# A minibinder at the surface of dynein light chain roadblock

The target is dynein light chain roadblock from Neoptera.

Target sequence: MSQEVEETLKRIQSHKGVVGTIVVNNEGIPVKSTLDNTSTVQYAGLMSQLSDKARSVVRDLDPSNDLSFLRVRSKKHEIMVAPDKDFLLIVIQNPTD

Starting binder sequence: MSIIVKVKKLPNGKYKWIKIIKENGKEKTKEFEVTASERSLNRKINLIEKIAFGLEYEEIEIE

Modelled complex:
Amino acid sequence: MSQEVEETLKRIQSHKGVVGTIVVNNEGIPVKSTLDNTSTVQYAGLMSQLSDKARSVVRDLDPSNDLSFLRVRSKKHEIMVAPDKDFLLIVIQNPTD
Amino acid sequence: MSIIVKVKKLPNGKYKWIKIIKENGKEKTKEFEVTASERSLNRKINLIEKIAFGLEYEEIEIE
Repeated sequence: MSQEVEETLKRIQSHKGVVGTIVVNNEGIPVKSTLDNTSTVQYAGLMSQLSDKARSVVRDLDPSNDLSFLRVRSKKHEIMVAPDKDFLLIVIQNPTD
Repeated sequence: MSIIVKVKKLPNGKYKWIKIIKENGKEKTKEFEVTASERSLNRKINLIEKIAFGLEYEEIEIE
């Protein structure tokens, strides 16, 4: 992973309320994380499954479309997922805006 | 802050990036060579920043 990409990951982690950033490869393995290993594996696995289903829904509604971004807000967190061909980017934020 | 990335595809399958960063009336320019995977990941990071944090971001393909 290049230095420029690493710097960009650091920038997103520095935004207000961001508590975690995870990059998951296309095999489901976390390759970069700011969280502990247990949390990383939980988020990576669960959000990969959810993202796959969301992509299926988008494609079922319009086969020429594709999921670009998923945002899930809960009582304690907002979880943002940006799927990519080679990676899945997961950002966890406190919902204080 | 705003970021403009001018992208040139190279013969070896990598990309030349010319990144122009404007912040508080100041402008910085950086140049990088990145793989296709690195370009794609950075675009996703910038997408989150644009949607969630108000980053102005644009990518322009050149040549």

Nothing here is measured in a laboratory: the structures are computed, and each effect is judged by how a prediction model rates the interface.

## The binder's helix

The variant E49Q+A52I is predicted to be deleterious relative to the starting design. In the binder's helix, Glu49 originally forms a salt bridge with target Arg11, hydrogen-bonds to His15 and rests against Ile12, while binder Ala52 meets target Met80. The altered binder cannot be placed reliably, so its contacts are unknown. Lost charge or added bulk could be responsible, and neither swap is kept.

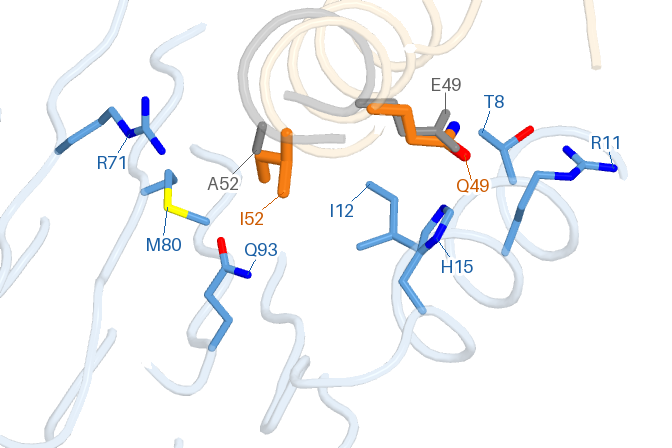
E49Q+A52I near target Arg11, Ile12, His15 and Met80, with old side chains gray, new ones orange and target residues blue. The close-ups each come from a single predicted structure, whose polar contacts are dashed; only those that persist from model to model count as bonds in the text.

N42T+K44M is predicted to be neutral, so the starting design stands. Binder Thr42 gives up the asparagine's hydrogen bond to target Thr8 and only grazes Val5. Binder Met44 loses the lysine's hydrogen bond to the backbone of target Pro83 but reaches Phe87, Leu88 and Leu89. Added nonpolar contact may offset the lost bonds.

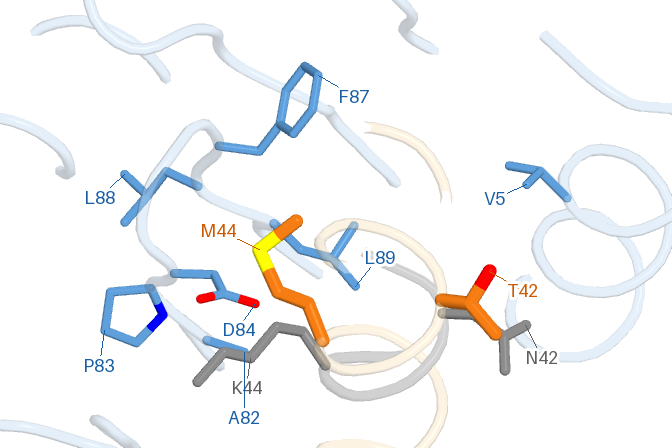
N42T+K44M with target Val5, Pro83, Asp84, Phe87 and Leu89.

E38K+K44R scores below the starting design and is dropped. Binder Glu38, early in the helix, had hydrogen-bonded to the backbone of target Ser2, and binder Lys44 had lain against target Ala82 and Asp84. No dependable arrangement emerges for the variant, leaving open whether the charge reversal or the larger arginine is at fault.

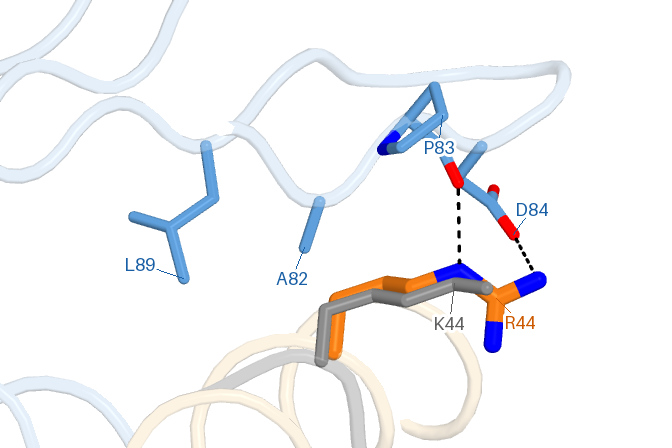
K44R beside target Ala82, Pro83, Asp84 and Leu89.

## The hydrophobic center and its border

I45L+I48F is predicted to be beneficial and becomes the best design so far. In mid-helix, binder Phe48 occupies the same nonpolar patch as the isoleucine: target Ile12, Phe69, Met80, Ala82, Leu89 and Val91. Binder Leu45 retains target Thr8 but trades Leu9, Ile12 and Leu89 for Val5, and binder Lys44 gains a salt bridge to target Asp84. The pair may seat the helix better, though neither swap can be credited alone.

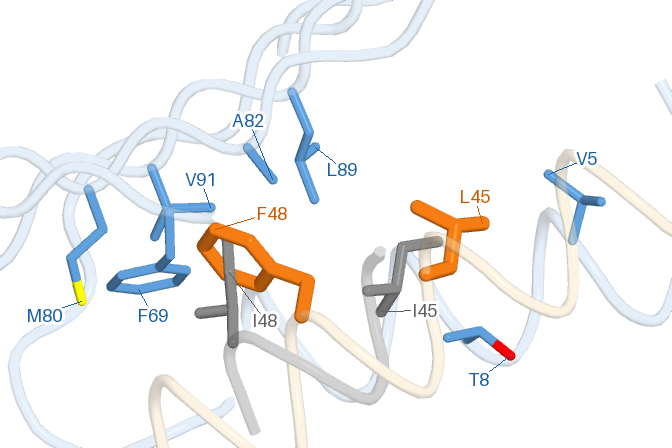
I45L+I48F among target Val5, Thr8, Phe69, Met80, Leu89 and Val91.

With L45M+F48I, predicted affinity is lower, so the binder retains Leu45 and Phe48. Its flexible Met45 extends to target Leu9, Ile12 and Leu89, while its Ile48 loses the ring's contacts with target Ile12 and Met80. A wider reach at one position does not ensure a better fit for the pair.

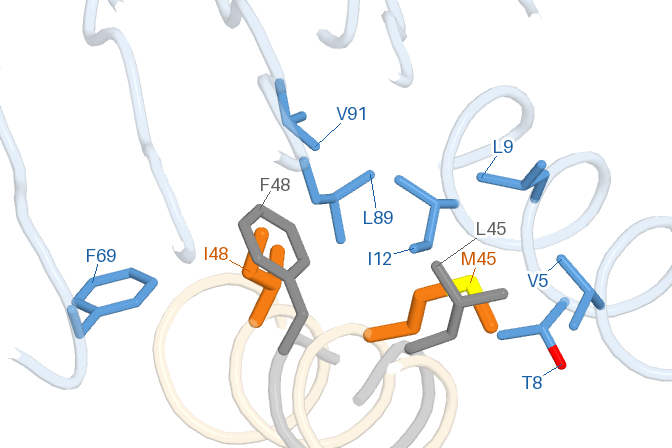
L45M+F48I with target Leu9, Ile12, Phe69 and Leu89.

M1Q+L45S is predicted to be strongly deleterious and is discarded. Binder Met1, at the chain's tip, had touched target Arg11, and binder Leu45 had covered target Val5 and Thr8. The new complex is too uncertain to read. A small polar serine plausibly leaves that surface uncovered, although the glutamine may contribute.

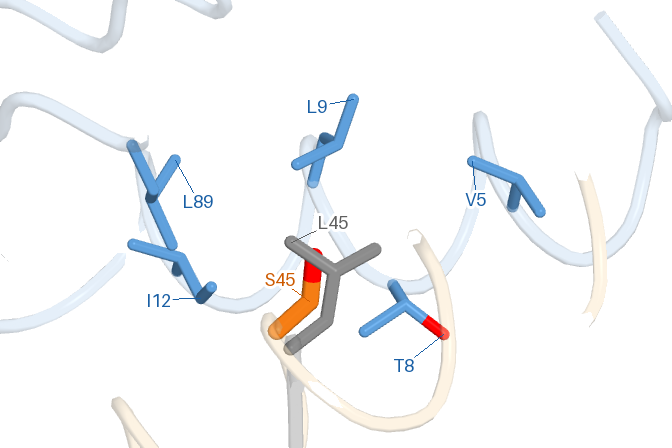
L45S near target Val5, Thr8, Leu9, Ile12 and Leu89.

K19Y+L41W scores below the best design so far and is set aside. On the binder's second strand, Tyr19 replaces the lysine's salt bridge to target Glu4 with a hydrogen bond and surface contact. Binder Lys30 also loses its bridge to that glutamate. In the helix, binder Trp41 adds target Val23 to the leucine's partners, Val5 and Phe87. Lost charge pairing or an awkwardly large ring may outweigh that gain.

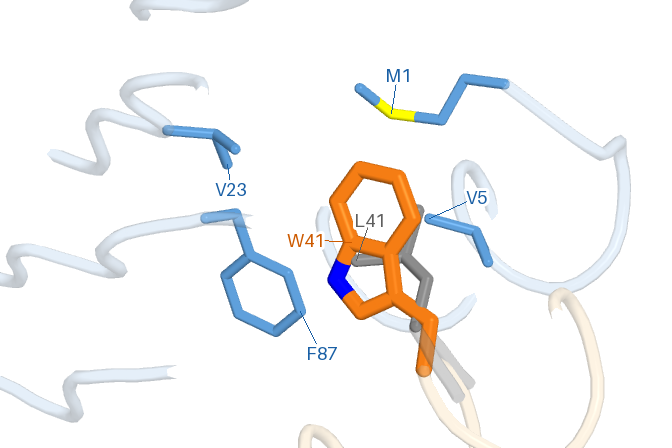
L41W beside target Met1, Val5, Val23 and Phe87.

S37A+N42L is predicted to be helpful, and both swaps are carried forward. Binder Asn42 had only skimmed target Ser2, Glu4 and Val5, whereas leucine settles against the latter two. Binder Ala37 brushes target Phe87, where serine had no lasting partner. The binder's sheet also engages, with Trp17 hydrogen-bonding to target Glu4 and binder Lys19 pairing with target Glu7. Leucine probably suits the nonpolar valine better than an amide does, but its share is not isolated.

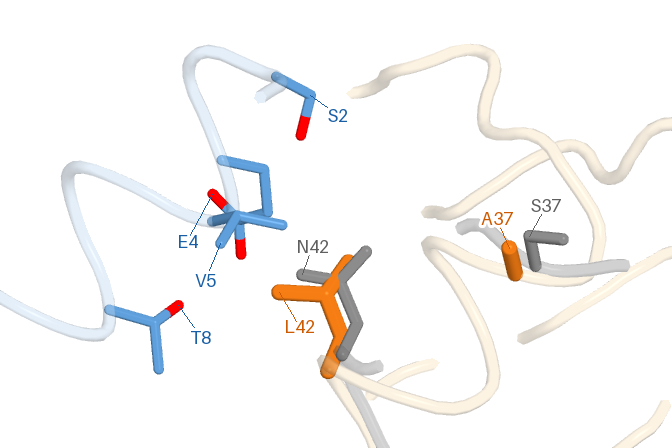
S37A+N42L with target Ser2, Glu4, Val5 and Thr8.

F48S+E49D is predicted to be harmful and is not adopted. Binder Ser48 scarcely reaches the hydrophobic patch that phenylalanine covered. Binder Asp49, though shorter than glutamate, preserves the salt bridge to target Arg11 and the hydrogen bond to His15. Lost nonpolar contact is therefore a likely cause, without clearing the aspartate.

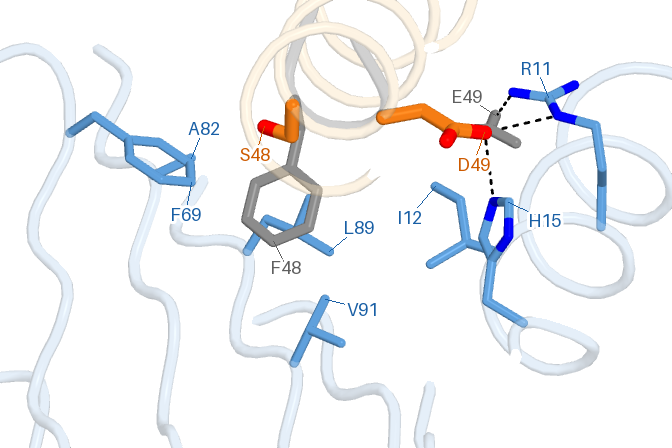
F48S+E49D near target Arg11, His15, Phe69, Ala82 and Leu89.

K30H+L42Y scores level with the best design so far and is not kept. On the binder's third strand, His30 loses the lysine's salt bridge to target Glu7. Binder Tyr42 covers target Glu4 and Val5 as leucine did and adds a hydrogen bond to Ser2. The effects may cancel, or both may be small.

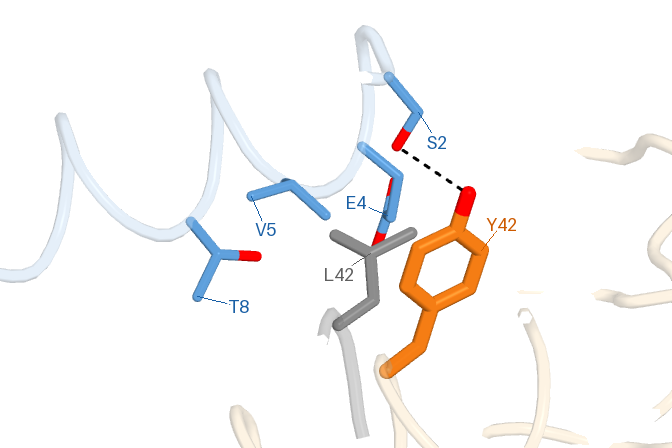
L42Y beside target Ser2, Glu4, Val5 and Thr8.

S40A+I51K is predicted to be harmless, but brings no gain and is left behind. Binder Ser40 had only marginal contact with target Asp84 and Asp86, and alanine has no stable partner. Binder Lys51 leans on target Phe69 as isoleucine did, presumably through its hydrocarbon stem, and a backbone hydrogen bond to target Arg71 appears.

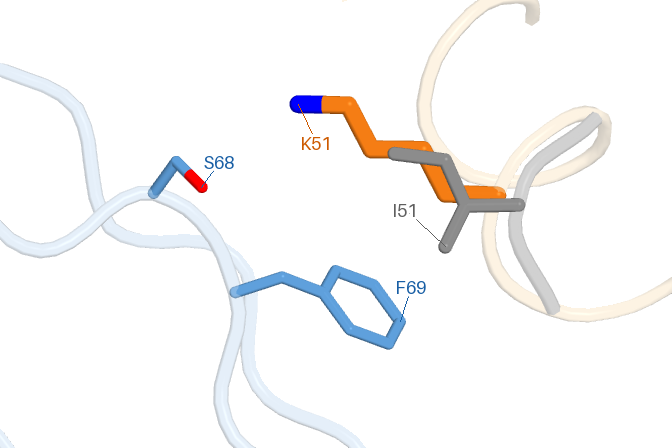
I51K next to target Ser68 and Phe69.

For I3L+F48V, predicted affinity is about unchanged, and the best design so far stands. Either residue at binder position 3, on the first strand, merely grazes target Arg11. Binder Val48 holds target Phe69 and Leu89 but lets go of Met80, Ala82 and Val91. This tolerance suggests that nonpolar character matters more here than an aromatic ring.

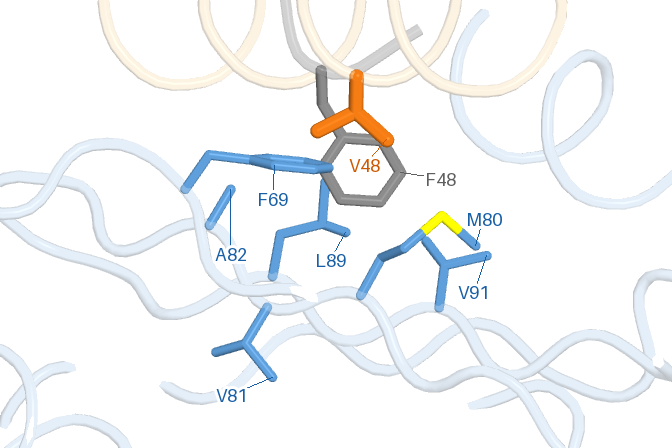
F48V among target Phe69, Met80, Ala82, Leu89 and Val91.

## Along the target's N-terminal helix

K19M+F53S scores far below the best design so far and is rejected. Binder Met19 still touches target Glu4 but cannot form the lysine's salt bridges to Glu4 and Glu7. Late in the binder's helix, Phe53 had spanned target His15, Val18 and Met80, whereas serine reaches only His15. Charge pairing and nonpolar cover disappear together, and either could account for the drop.

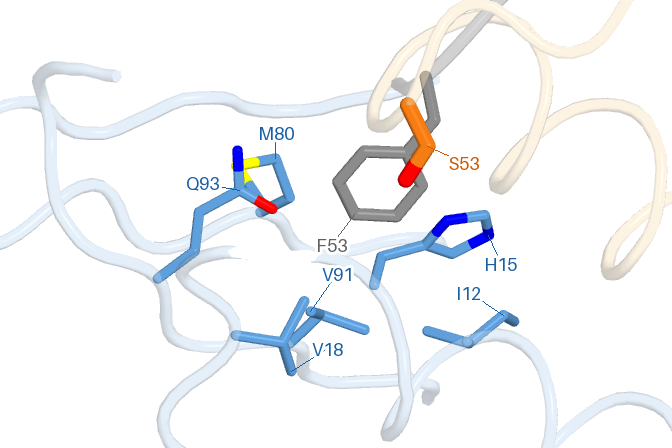
F53S with target Ile12, His15, Val18 and Met80.

M1Y+E49Y is predicted to be very harmful, and neither swap is retained. Binder Tyr1 turns a glancing contact with target Arg11 into a closer, hydrogen-bonded one. Binder Tyr49 still meets target Arg11 and Ile12 and bonds to His15, but the salt bridge is gone, as is the hydrogen bond from binder Asn46 to that arginine. Aromatic contact seems a poor substitute for a negative charge here.

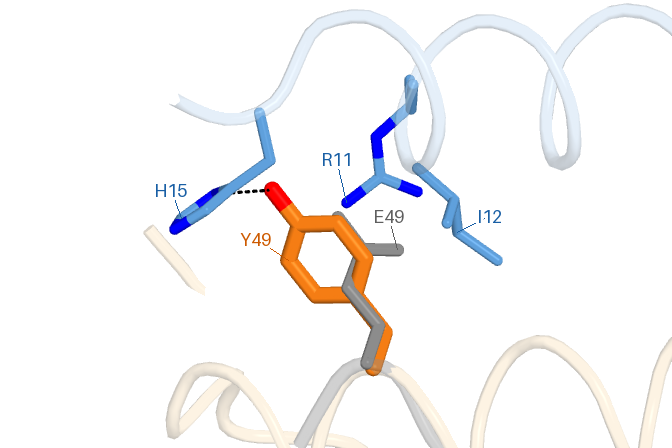
E49Y beside target Arg11, Ile12 and His15.

With W17Y+F32S, predicted affinity is higher, making this the best design so far. Both positions lie in the binder's sheet, facing target Glu4. Binder Tyr17 stays against the glutamate without tryptophan's hydrogen bond, while binder Ser32 supplies a hydrogen bond in place of phenylalanine's nonpolar contact. A small hydroxyl group may suit this charged neighbor. Farther off, binder Ile51 and Ala52 gain backbone hydrogen bonds to target Arg71, so the benefit need not be local.

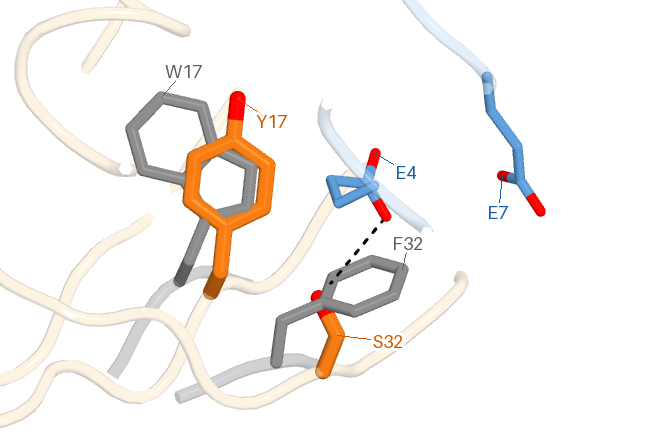
W17Y+F32S near target Glu4 and Glu7.

L41S+E49W is predicted to be strongly deleterious and is dropped. Binder Ser41 hardly reaches target Val5 and Phe87, which leucine had covered. Binder Trp49 lies against target Arg11 but forfeits the salt bridge, the hydrogen bond to His15 and the contact with Ile12. Each swap appears to remove chemistry matched to its surroundings.

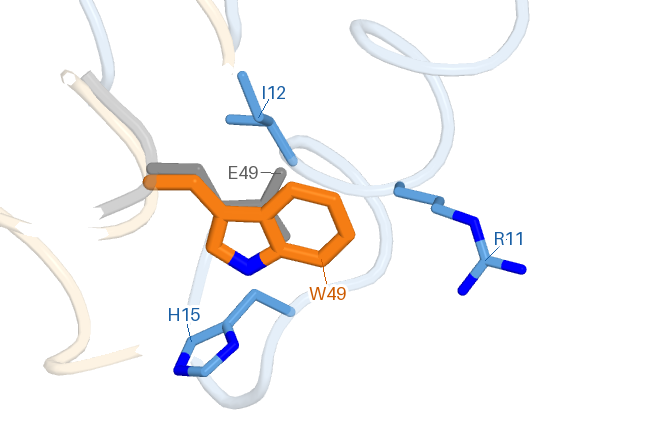
E49W with target Arg11, Ile12 and His15.

## The periphery

I21V+K30R is predicted to be neutral and is not carried forward. Binder position 21, on the second strand, has no persistent target partner before or after. Binder Arg30 reproduces the lysine's salt bridge to target Glu7, suggesting that either positive side chain serves.

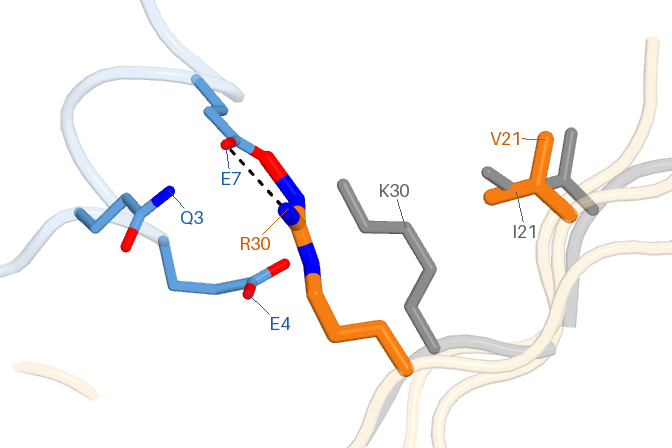
I21V+K30R with target Gln3, Glu4 and Glu7.

K22R+L47E scores above the best design so far, and both swaps are kept. Neither binder position, 22 on the second strand or 47 in the helix, holds a consistent target contact before or after. Binder Lys19 regains its salt bridge to target Glu7, but the contacts at the swapped positions do not explain the improvement.

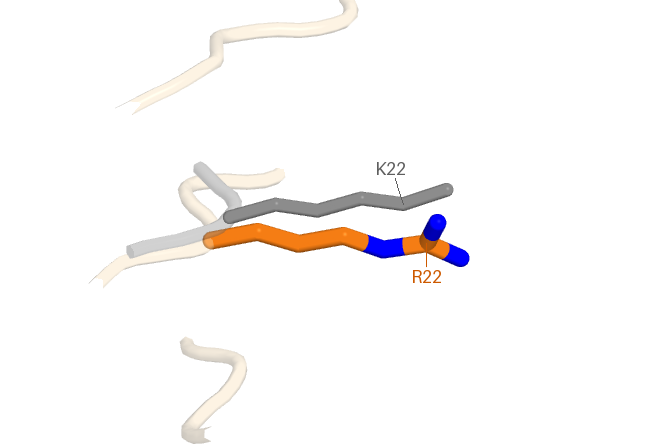
K22R, with no target residue close enough to be drawn.

## The interface as a whole

The best design overall carries W17Y+K22R+F32S+S37A+N42L+I45L+L47E+I48F. It scores far above the starting design, and its interface is predicted with confidence.

Final binder sequence: MSIIVKVKKLPNGKYKYIKIIRENGKEKTKESEVTAAERSLLRKLNEFEKIAFGLEYEEIEIE

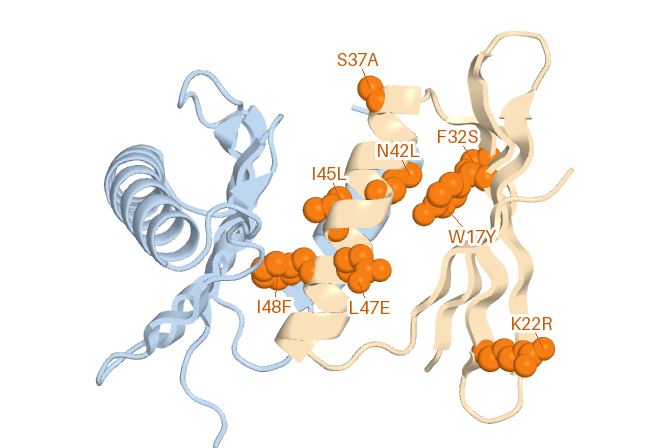
The final complex, with the target pale blue, the binder pale orange and side chains that differ from the start as orange spheres.

The predictions favor a binder helix with a continuous nonpolar face. Its Leu41, Leu42 and Leu45 cover the target surface around Val5, Thr8, Ile12 and Phe87. Binder Phe48 meets the patch around target Phe69 and Leu89, and binder Phe53 extends to target His15, Val18 and Met80. There is some latitude, since variants with binder Val48 or Tyr42 hold level.

Around that face, the predictions favor matched polar groups. Binder Glu49 pairs with target Arg11 and His15, and binder Lys44 with target Asp84. From the binder's sheet, Lys19, Lys30 and Ser32 offer positive charge and a hydrogen bond to the target's acidic Glu4 and Glu7.

The predictions disfavor serine at binder positions 41, 45, 48 and 53, and every variant that replaces binder Glu49 or Lys19 scores lower. Because all swaps come in pairs, these single-position preferences remain inferences. Together they point to keeping the target's nonpolar surface covered and its bordering charges paired.